The target is a plasmid stabilization system protein from a termite gut metagenome.

Target sequence: MVVEWSDVAKDDLKQITRYLENNWSAKVVNKFARNMDKEVDRITLFPCAFPVVHRKKDVRSCDVRRCVVSKINSIYYSVKENTILILAIIDNRQSSSPYT

Starting nanobody, numbered sequentially along the chain: EVQLLESGGGEVQPGGSLRLSCAASGFTVGTSLMSWYRQAPGKQREWVSVIDSSGITSYAESVKGRFTISRDNAKNTLYLQMSSLRAEDTAVYYCAKYGSVLTGSFGTYWGQGTLVTVKP

The two are predicted to dock like this:
Amino acid sequence: MVVEWSDVAKDDLKQITRYLENNWSAKVVNKFARNMDKEVDRITLFPCAFPVVHRKKDVRSCDVRRCVVSKINSIYYSVKENTILILAIIDNRQSSSPYT
Amino acid sequence: EVQLLESGGGEVQPGGSLRLSCAASGFTVGTSLMSWYRQAPGKQREWVSVIDSSGITSYAESVKGRFTISRDNAKNTLYLQMSSLRAEDTAVYYCAKYGSVLTGSFGTYWGQGTLVTVKP
């Protein structure tokens, strides 16, 4: 499966990385990146192993799945044909998500 | 610079075996998410198999039980052992390296491919 990142997901990573750089350290940023990579690897290995949290509503949308990363963040992604699309990276402590 | 060079393709009869190699440079195979893909004439490129940094593997349903992905970290080389080959396995085979959050790369790196022909 090809892995692609949406602009939203790239911006999410940028925001999280900047927060960690400003409030913690490069070691914390690197740990976050490695944890993200570990879970993206698992998504690539087993695209359908993580729970669907949003069913598609029409032919132009896909089911959205959620992969929890280290209890802190979630990766929201979809699988369409030969592509895994990383849709968003969301802090688990948020009271709402666009994919609930 | 990331470079991937596939080899080991050739012509084989149905039921035969081949081992493909992907010599890598510019990164460490043993710590990378890597895949094999294939593209038959007139078809879309399709995923075949993946191996992660921990050595966990997954396979497309069409090749399960016949193909084995592996690596040799000392040689920095990825392998695909193919057995029980069928006519539908005829394709150009590509190895691929995924980008990562740690490196800030979101693209996929491809080799030039090696041709496998299974005679009907």
């Amino acid at each position: 499966m090809v892995v692609e990142w949406s602009d939203v997901a790239k911006d999410d990573l940028k925001q999280i990385t900047r927060y960690l750089e400003n409030n913690w350290s490069a070691k914390v940023v690197n740990k976050f990146a490695r944890n993200m990579d570990k879970e993206v690897d698992r998504i690539t290995l087993f695209p359908c192993a993580f729970p669907v949290v949003h069913r598609k509503k029409d032919v132009r949308s896909c089911d959205v799945r959620r992969c929890v990363v280290s209890k802190i963040n979630s990766i929201y992604y979809s699988v369409k044909e030969n592509t895994i699309l990383i849709l968003a990276i969301i802090d688990n402590r948020q009271s709402s998500s666009p994919y609930t | 610079e990331v470079q991937l060079l596939e080899s080991g393709g050739g012509e084989v009869q149905p039921g035969g075996s081949l081992r493909l190699s992907c010599a890598a440079s510019g990164f460490t195979v043993g710590t990378s998410l890597m895949s094999w893909y294939r593209q038959a004439p007139g078809k879309q490129r399709e995923w075949v198999s993946v191996i992660d940094s921990s050595g966990i593997t997954s396979y497309a349903e069409s090749v399960k039980g016949r193909f084995t992905i592996s690596r040799d970290n000392a040689k920095n080389t990825l392998y695909l052992q193919m057995s029980s080959l069928r006519a539908e396995d005829t394709a150009v085979y590509y190895c691929a390296k995924y980008g990562s959050v740690l490196t800030g790369s979101f693209g996929t790196y491809w080799g030039q491919g090696t041709l496998v022909t299974v005679k009907p």

All structures and binding outcomes here are computed predictions, not experimental measurements.

## Design 1: L33R

What is the predicted effect of L33R, in the nanobody's CDR1?

Binding is severely impaired. In the starting parent, L33 rests against target D41 and T44, whereas with arginine the nanobody cannot be placed reliably on the target. A positive charge might seem a good partner for D41, but the longer side chain probably does not fit. The parent keeps L33.

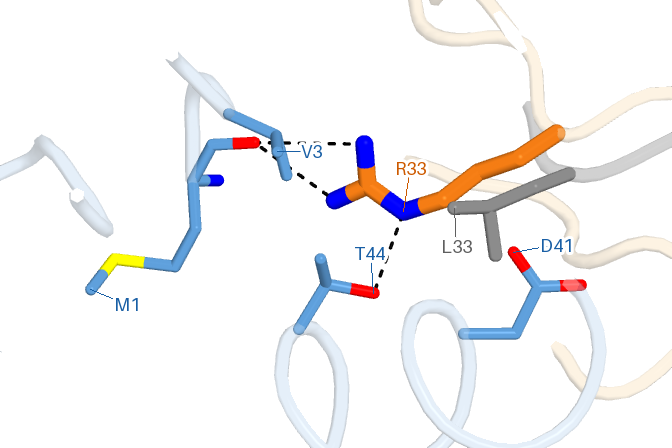
L33R, with the old side chain in gray, the new one in orange and target M1, V3, D41 and T44 in blue. Only one of the repeated predictions is pictured each time, with dashes for its possible hydrogen bonds; a bond that most other predictions lack is treated as absent in the text.

## Design 2: Y98D

How does the CDR3 variant Y98D bind compared with the parent?

It is predicted to bind far more weakly. Y98 hydrogen-bonds to the backbone of target M1 and lies against target V3 and T44. Aspartate yields no dependable model of the complex, perhaps because burying a negative charge here is costly. The mutation is dropped.

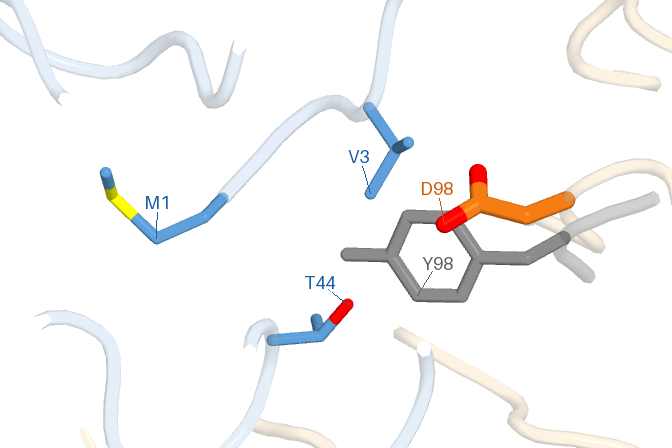
Y98D beside target M1, V3 and T44.

## Design 3: D52S

Does D52S, in CDR2, improve binding, or is it a liability?

Neither; it is predicted to be about neutral. Serine keeps aspartate's contact with target L45 and also touches target D41, to which nanobody S53 now hydrogen-bonds. Meanwhile, nanobody V50 and S58 lose their hold on L45. The gains and losses may simply cancel, and the parent stays as it is.

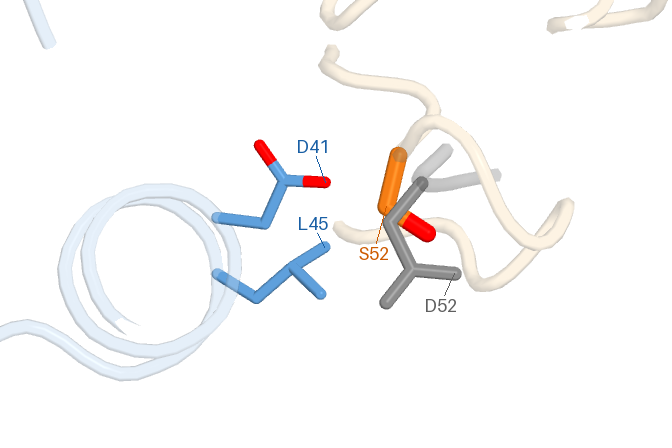
D52S with target D41 and L45.

## Design 4: F106L

What does F106L, in CDR3, do to binding?

Predicted binding improves. Phenylalanine touches target W5, K10 and L13, while leucine keeps only the hydrophobic pair, W5 and L13. Nanobody V50 and S58 also lose their hold on target L45, so the contacts alone do not explain the gain. The smaller side chain may settle more comfortably into this patch. This design becomes the parent.

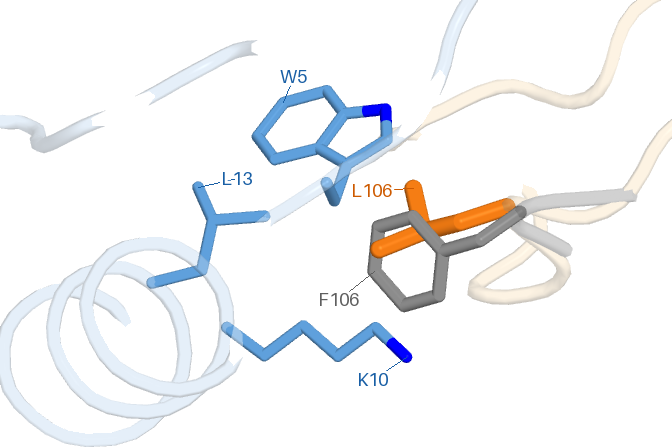
F106L among target W5, K10 and L13.

## Design 5: L33N

How does a design with L33N, in CDR1, compare with the new parent?

It is expected to bind much more weakly. Leucine leans on target D41 and T44, and asparagine hydrogen-bonds to both but stays closely packed only against D41. Elsewhere, nanobody S100 gains a hydrogen bond to target D37, and nanobody W110 meets target V2. The extra bonds apparently cannot replace leucine's nonpolar fit, perhaps because polar groups must give up water to form them. L33 stays.

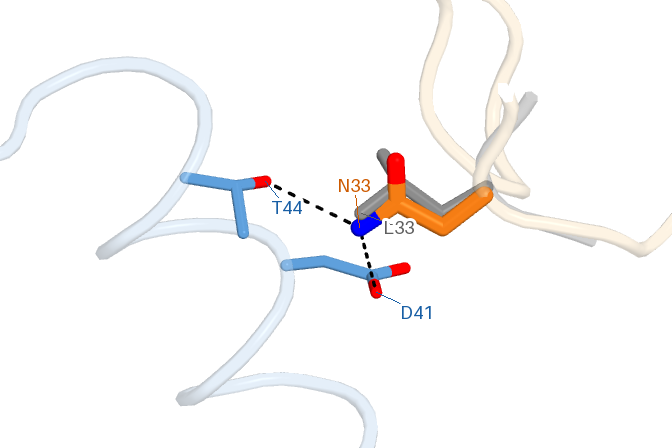
L33N next to target D41 and T44.

## Design 6: V50F

Is V50F, in CDR2, a help or a liability?

It is a serious liability in the prediction. The parent's V50 only grazes target L45, so a larger residue might seem able to close the gap. With phenylalanine, however, no convincing bound arrangement emerges, which suggests too little room for a rigid ring. Valine is retained.

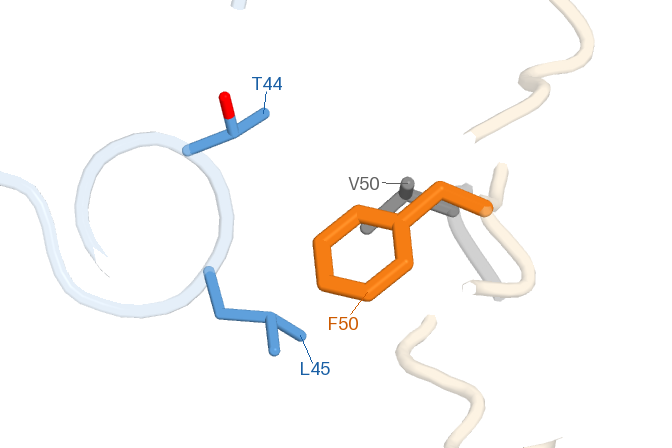
V50F near target T44 and L45.

## Design 7: S58N

What is the binding outcome of S58N, in CDR2?

Modelled binding improves. The parent's S58 hardly reaches target L45, whereas asparagine hydrogen-bonds to its backbone, and nanobody V50 settles against L45 again. The longer amide side chain plausibly spans a distance that serine bridges only unreliably. This design, carrying F106L and S58N, becomes the parent.

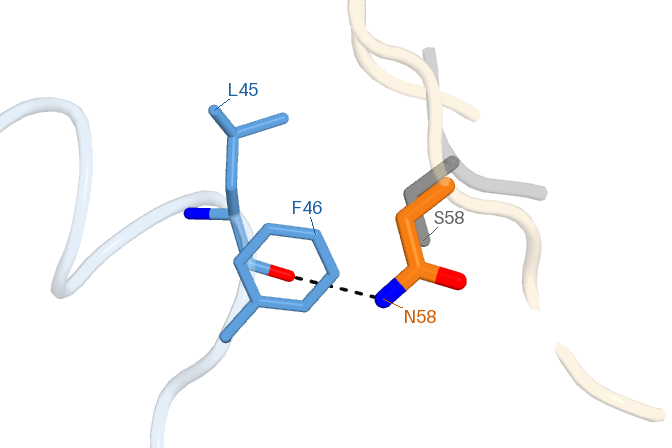
S58N with target L45 and F46.

## Design 8: N58I

How does the N58I variant, at the same CDR2 position, bind relative to the parent?

It is predicted to bind more weakly. Isoleucine trades the hydrogen bond to the target's L45 backbone for nonpolar contact with L45 and F46, and nanobody I56 loses both of those partners. The new side chain thus seems to displace a neighbour while giving up a useful bond. Added contacts, from nanobody L33 to target L45 and nanobody S100 to target D37, do not make up the difference. N58 stays.

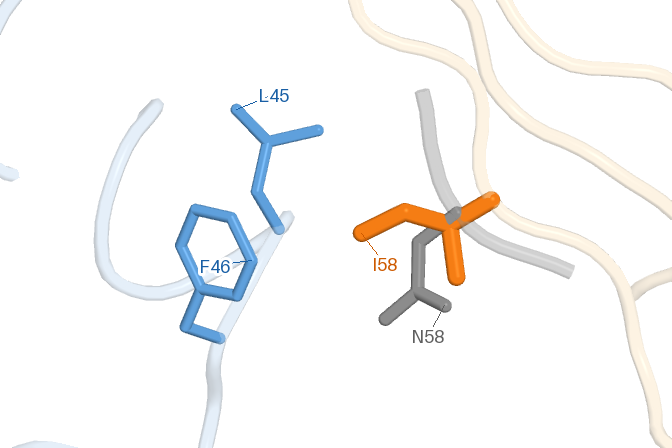
N58I beside target L45 and F46.

## Design 9: D52F

Does D52F, in CDR2, help binding or hurt it?

It is predicted to hurt badly. D52 lies against target L45, which could look like an invitation for a hydrophobic residue, yet phenylalanine leaves the nanobody without a well-defined position on the target. Since serine is tolerated here, bulk is a likelier cause than the loss of charge. The parent keeps D52.

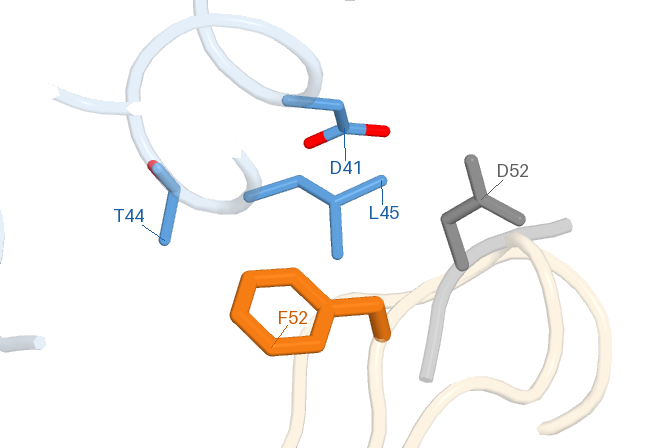
D52F with target D41, T44 and L45.

## Design 10: L106D

What effect does L106D, in CDR3, have on binding?

Computed binding is greatly impaired. L106 sits against target W5 and L13, and with aspartate the complex can no longer be modelled with confidence. A short, charged side chain is probably a poor match for these nonpolar residues, which offer it little in return for shedding water. The mutation is not kept.

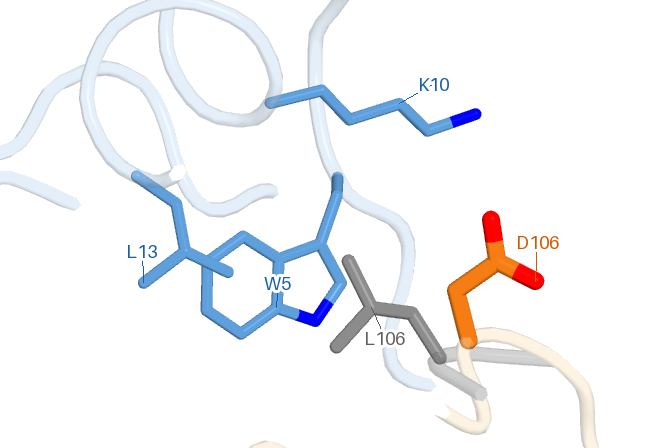
L106D near target W5, K10 and L13.

## Design 11: L106F

How does L106F, which restores the starting CDR3 residue, compare with the parent?

It is expected to bind more weakly. Phenylalanine keeps leucine's contacts with target W5 and L13 and regains target K10, but touching more residues need not mean fitting better. The result agrees with design 4: leucine is favored whether nanobody position 58 holds serine or asparagine. L106 stays.

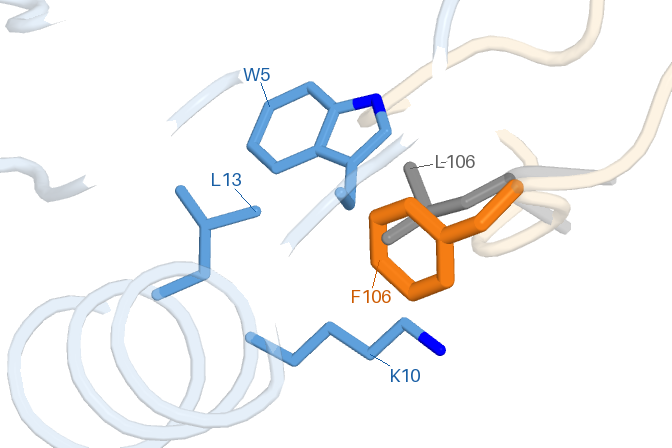
L106F among target W5, K10 and L13.

## Design 12: V101K

Is V101K, in CDR3, an improvement or a liability?

It is a major predicted liability. V101 nestles among target W5, L13, A33 and M36, while its backbone hydrogen-bonds to target D37. Lysine gives no trustworthy bound structure, probably because it is too long and too polar for this hydrophobic pocket. The parent is unchanged.

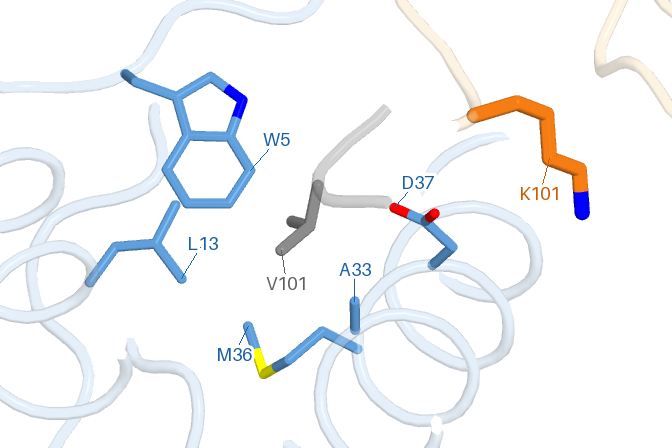
V101K laid onto the parent's pose, with target W5, L13, A33, M36 and D37.

## Design 13: D52Y

What happens to binding with D52Y, in CDR2?

It falls sharply in the prediction. Where aspartate touches target L45, tyrosine leaves the binding geometry too uncertain to assign contacts. Adding a hydroxyl to the ring does not rescue it, which supports the idea that this position lacks room for an aromatic side chain. D52 remains.

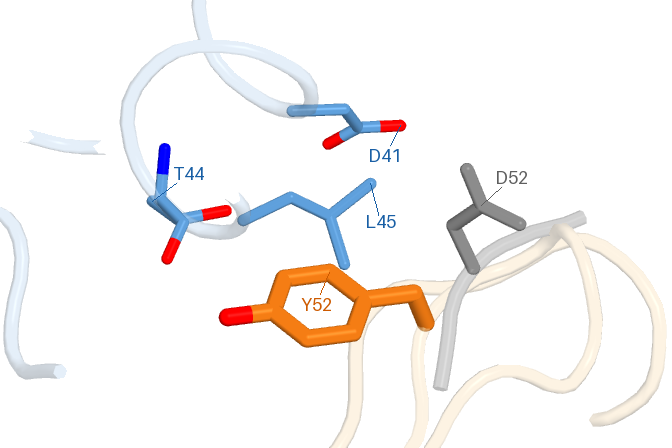
D52Y beside target D41, T44 and L45.

## Design 14: V101Q

How does the CDR3 variant V101Q bind compared with the parent?

It is predicted to bind far more weakly. Valine's fit among target W5, L13, A33 and M36 gives way to a complex with no reliable structure. Glutamine is uncharged, so charge alone cannot explain the losses at this position. The pocket seems to need something compact and nonpolar, and V101 stays.

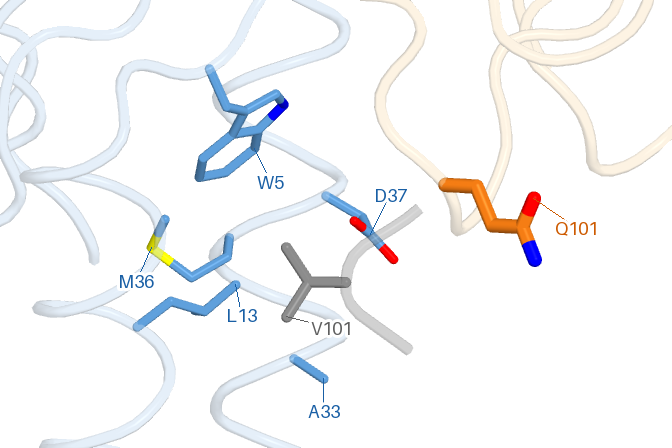
V101Q laid onto the parent's pose, with target W5, L13, A33, M36 and D37.

## Design 15: Y98A

Does Y98A, in CDR3, improve binding, or is it a liability?

It improves predicted binding. Alanine gives up tyrosine's hydrogen bond to the target's M1 backbone and its contacts with target V3 and T44, and makes no lasting contact of its own. Nanobody S100 gains a hydrogen bond to target D37, although that bond also appears in weaker designs and is not a sufficient explanation. Removing the ring may let the loop settle better. Since tyrosine is dispensable, the loss with Y98D more likely comes from aspartate itself. This design becomes the parent.

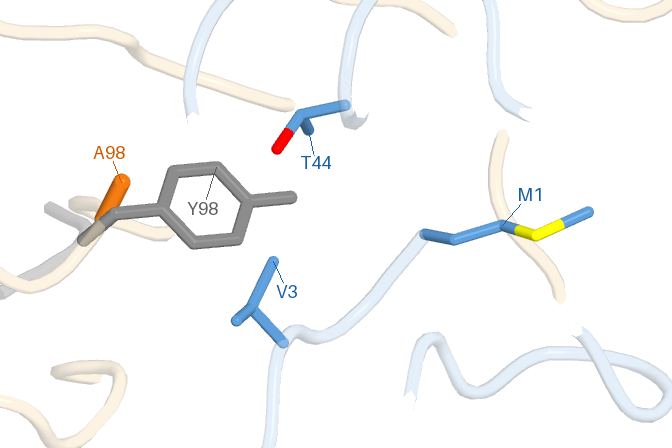
Y98A with target M1, V3 and T44.

## Design 16: L33I

What is the binding outcome of L33I, in CDR1?

Predicted binding is severely impaired. Leucine touches both target D41 and T44, whereas isoleucine reaches only D41. The two side chains are equal in size and similarly hydrophobic, but isoleucine branches closer to the backbone, so shape appears to matter here. The parent keeps L33.

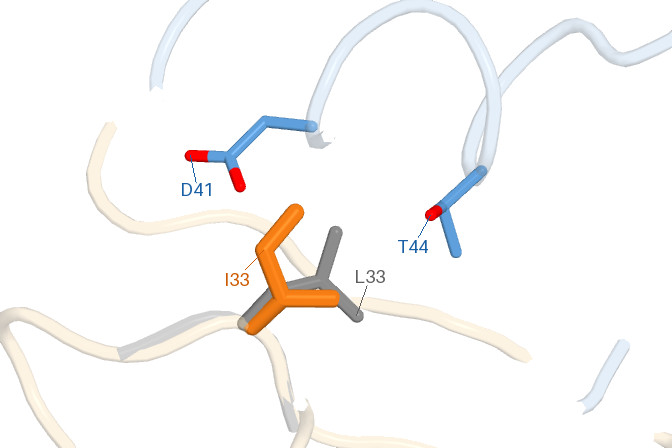
L33I next to target D41 and T44.

## What the predictions favor

Which design is best overall?

It is design 15, which carries S58N, Y98A and F106L. It is predicted to bind far better than the starting nanobody, and its interface is modelled with confidence.

Final sequence: EVQLLESGGGEVQPGGSLRLSCAASGFTVGTSLMSWYRQAPGKQREWVSVIDSSGITNYAESVKGRFTISRDNAKNTLYLQMSSLRAEDTAVYYCAKAGSVLTGSLGTYWGQGTLVTVKP

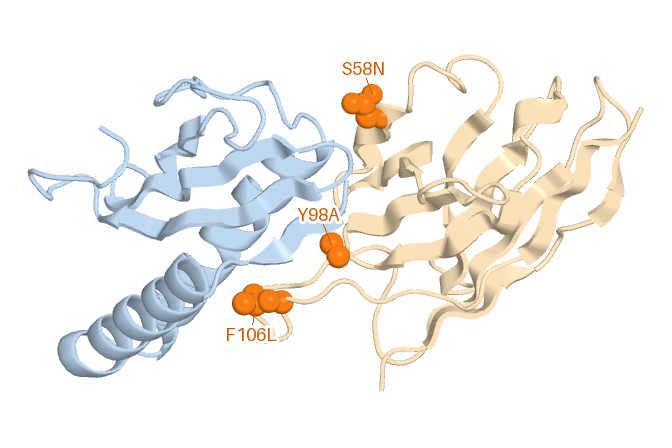
The whole final complex, with the target in pale blue, the nanobody in pale orange and the side chains changed by S58N, Y98A and F106L as orange spheres.

What does this target want from a binder?

The predictions favor modestly sized aliphatic side chains on the hydrophobic patch around target W5 and L13: valine at nanobody position 101, and leucine over phenylalanine at 106. Nearby, target D37 takes hydrogen bonds from nanobody S100 and the backbones of V101 and L102. Nanobody L102 also covers target N30, A33 and R34, and framework Y37 bonds to the backbone of target M1 and V2, though neither position is varied here.

Against target D41 and T44, leucine at nanobody position 33 is strongly preferred to arginine, asparagine and even isoleucine. Around target L45 and F46, the favored CDR2 has small residues at 50 and 52, I56 in nonpolar contact, and asparagine at 58 to reach the target backbone. In CDR3, position 98 needs no direct contact, and alanine suits it.

The predictions argue against aromatic rings at nanobody positions 50 and 52, long polar side chains at 101, and aspartate at 98 or 106. They appear to reward side chains that match the shape and polarity of their site more than those that simply add contacts.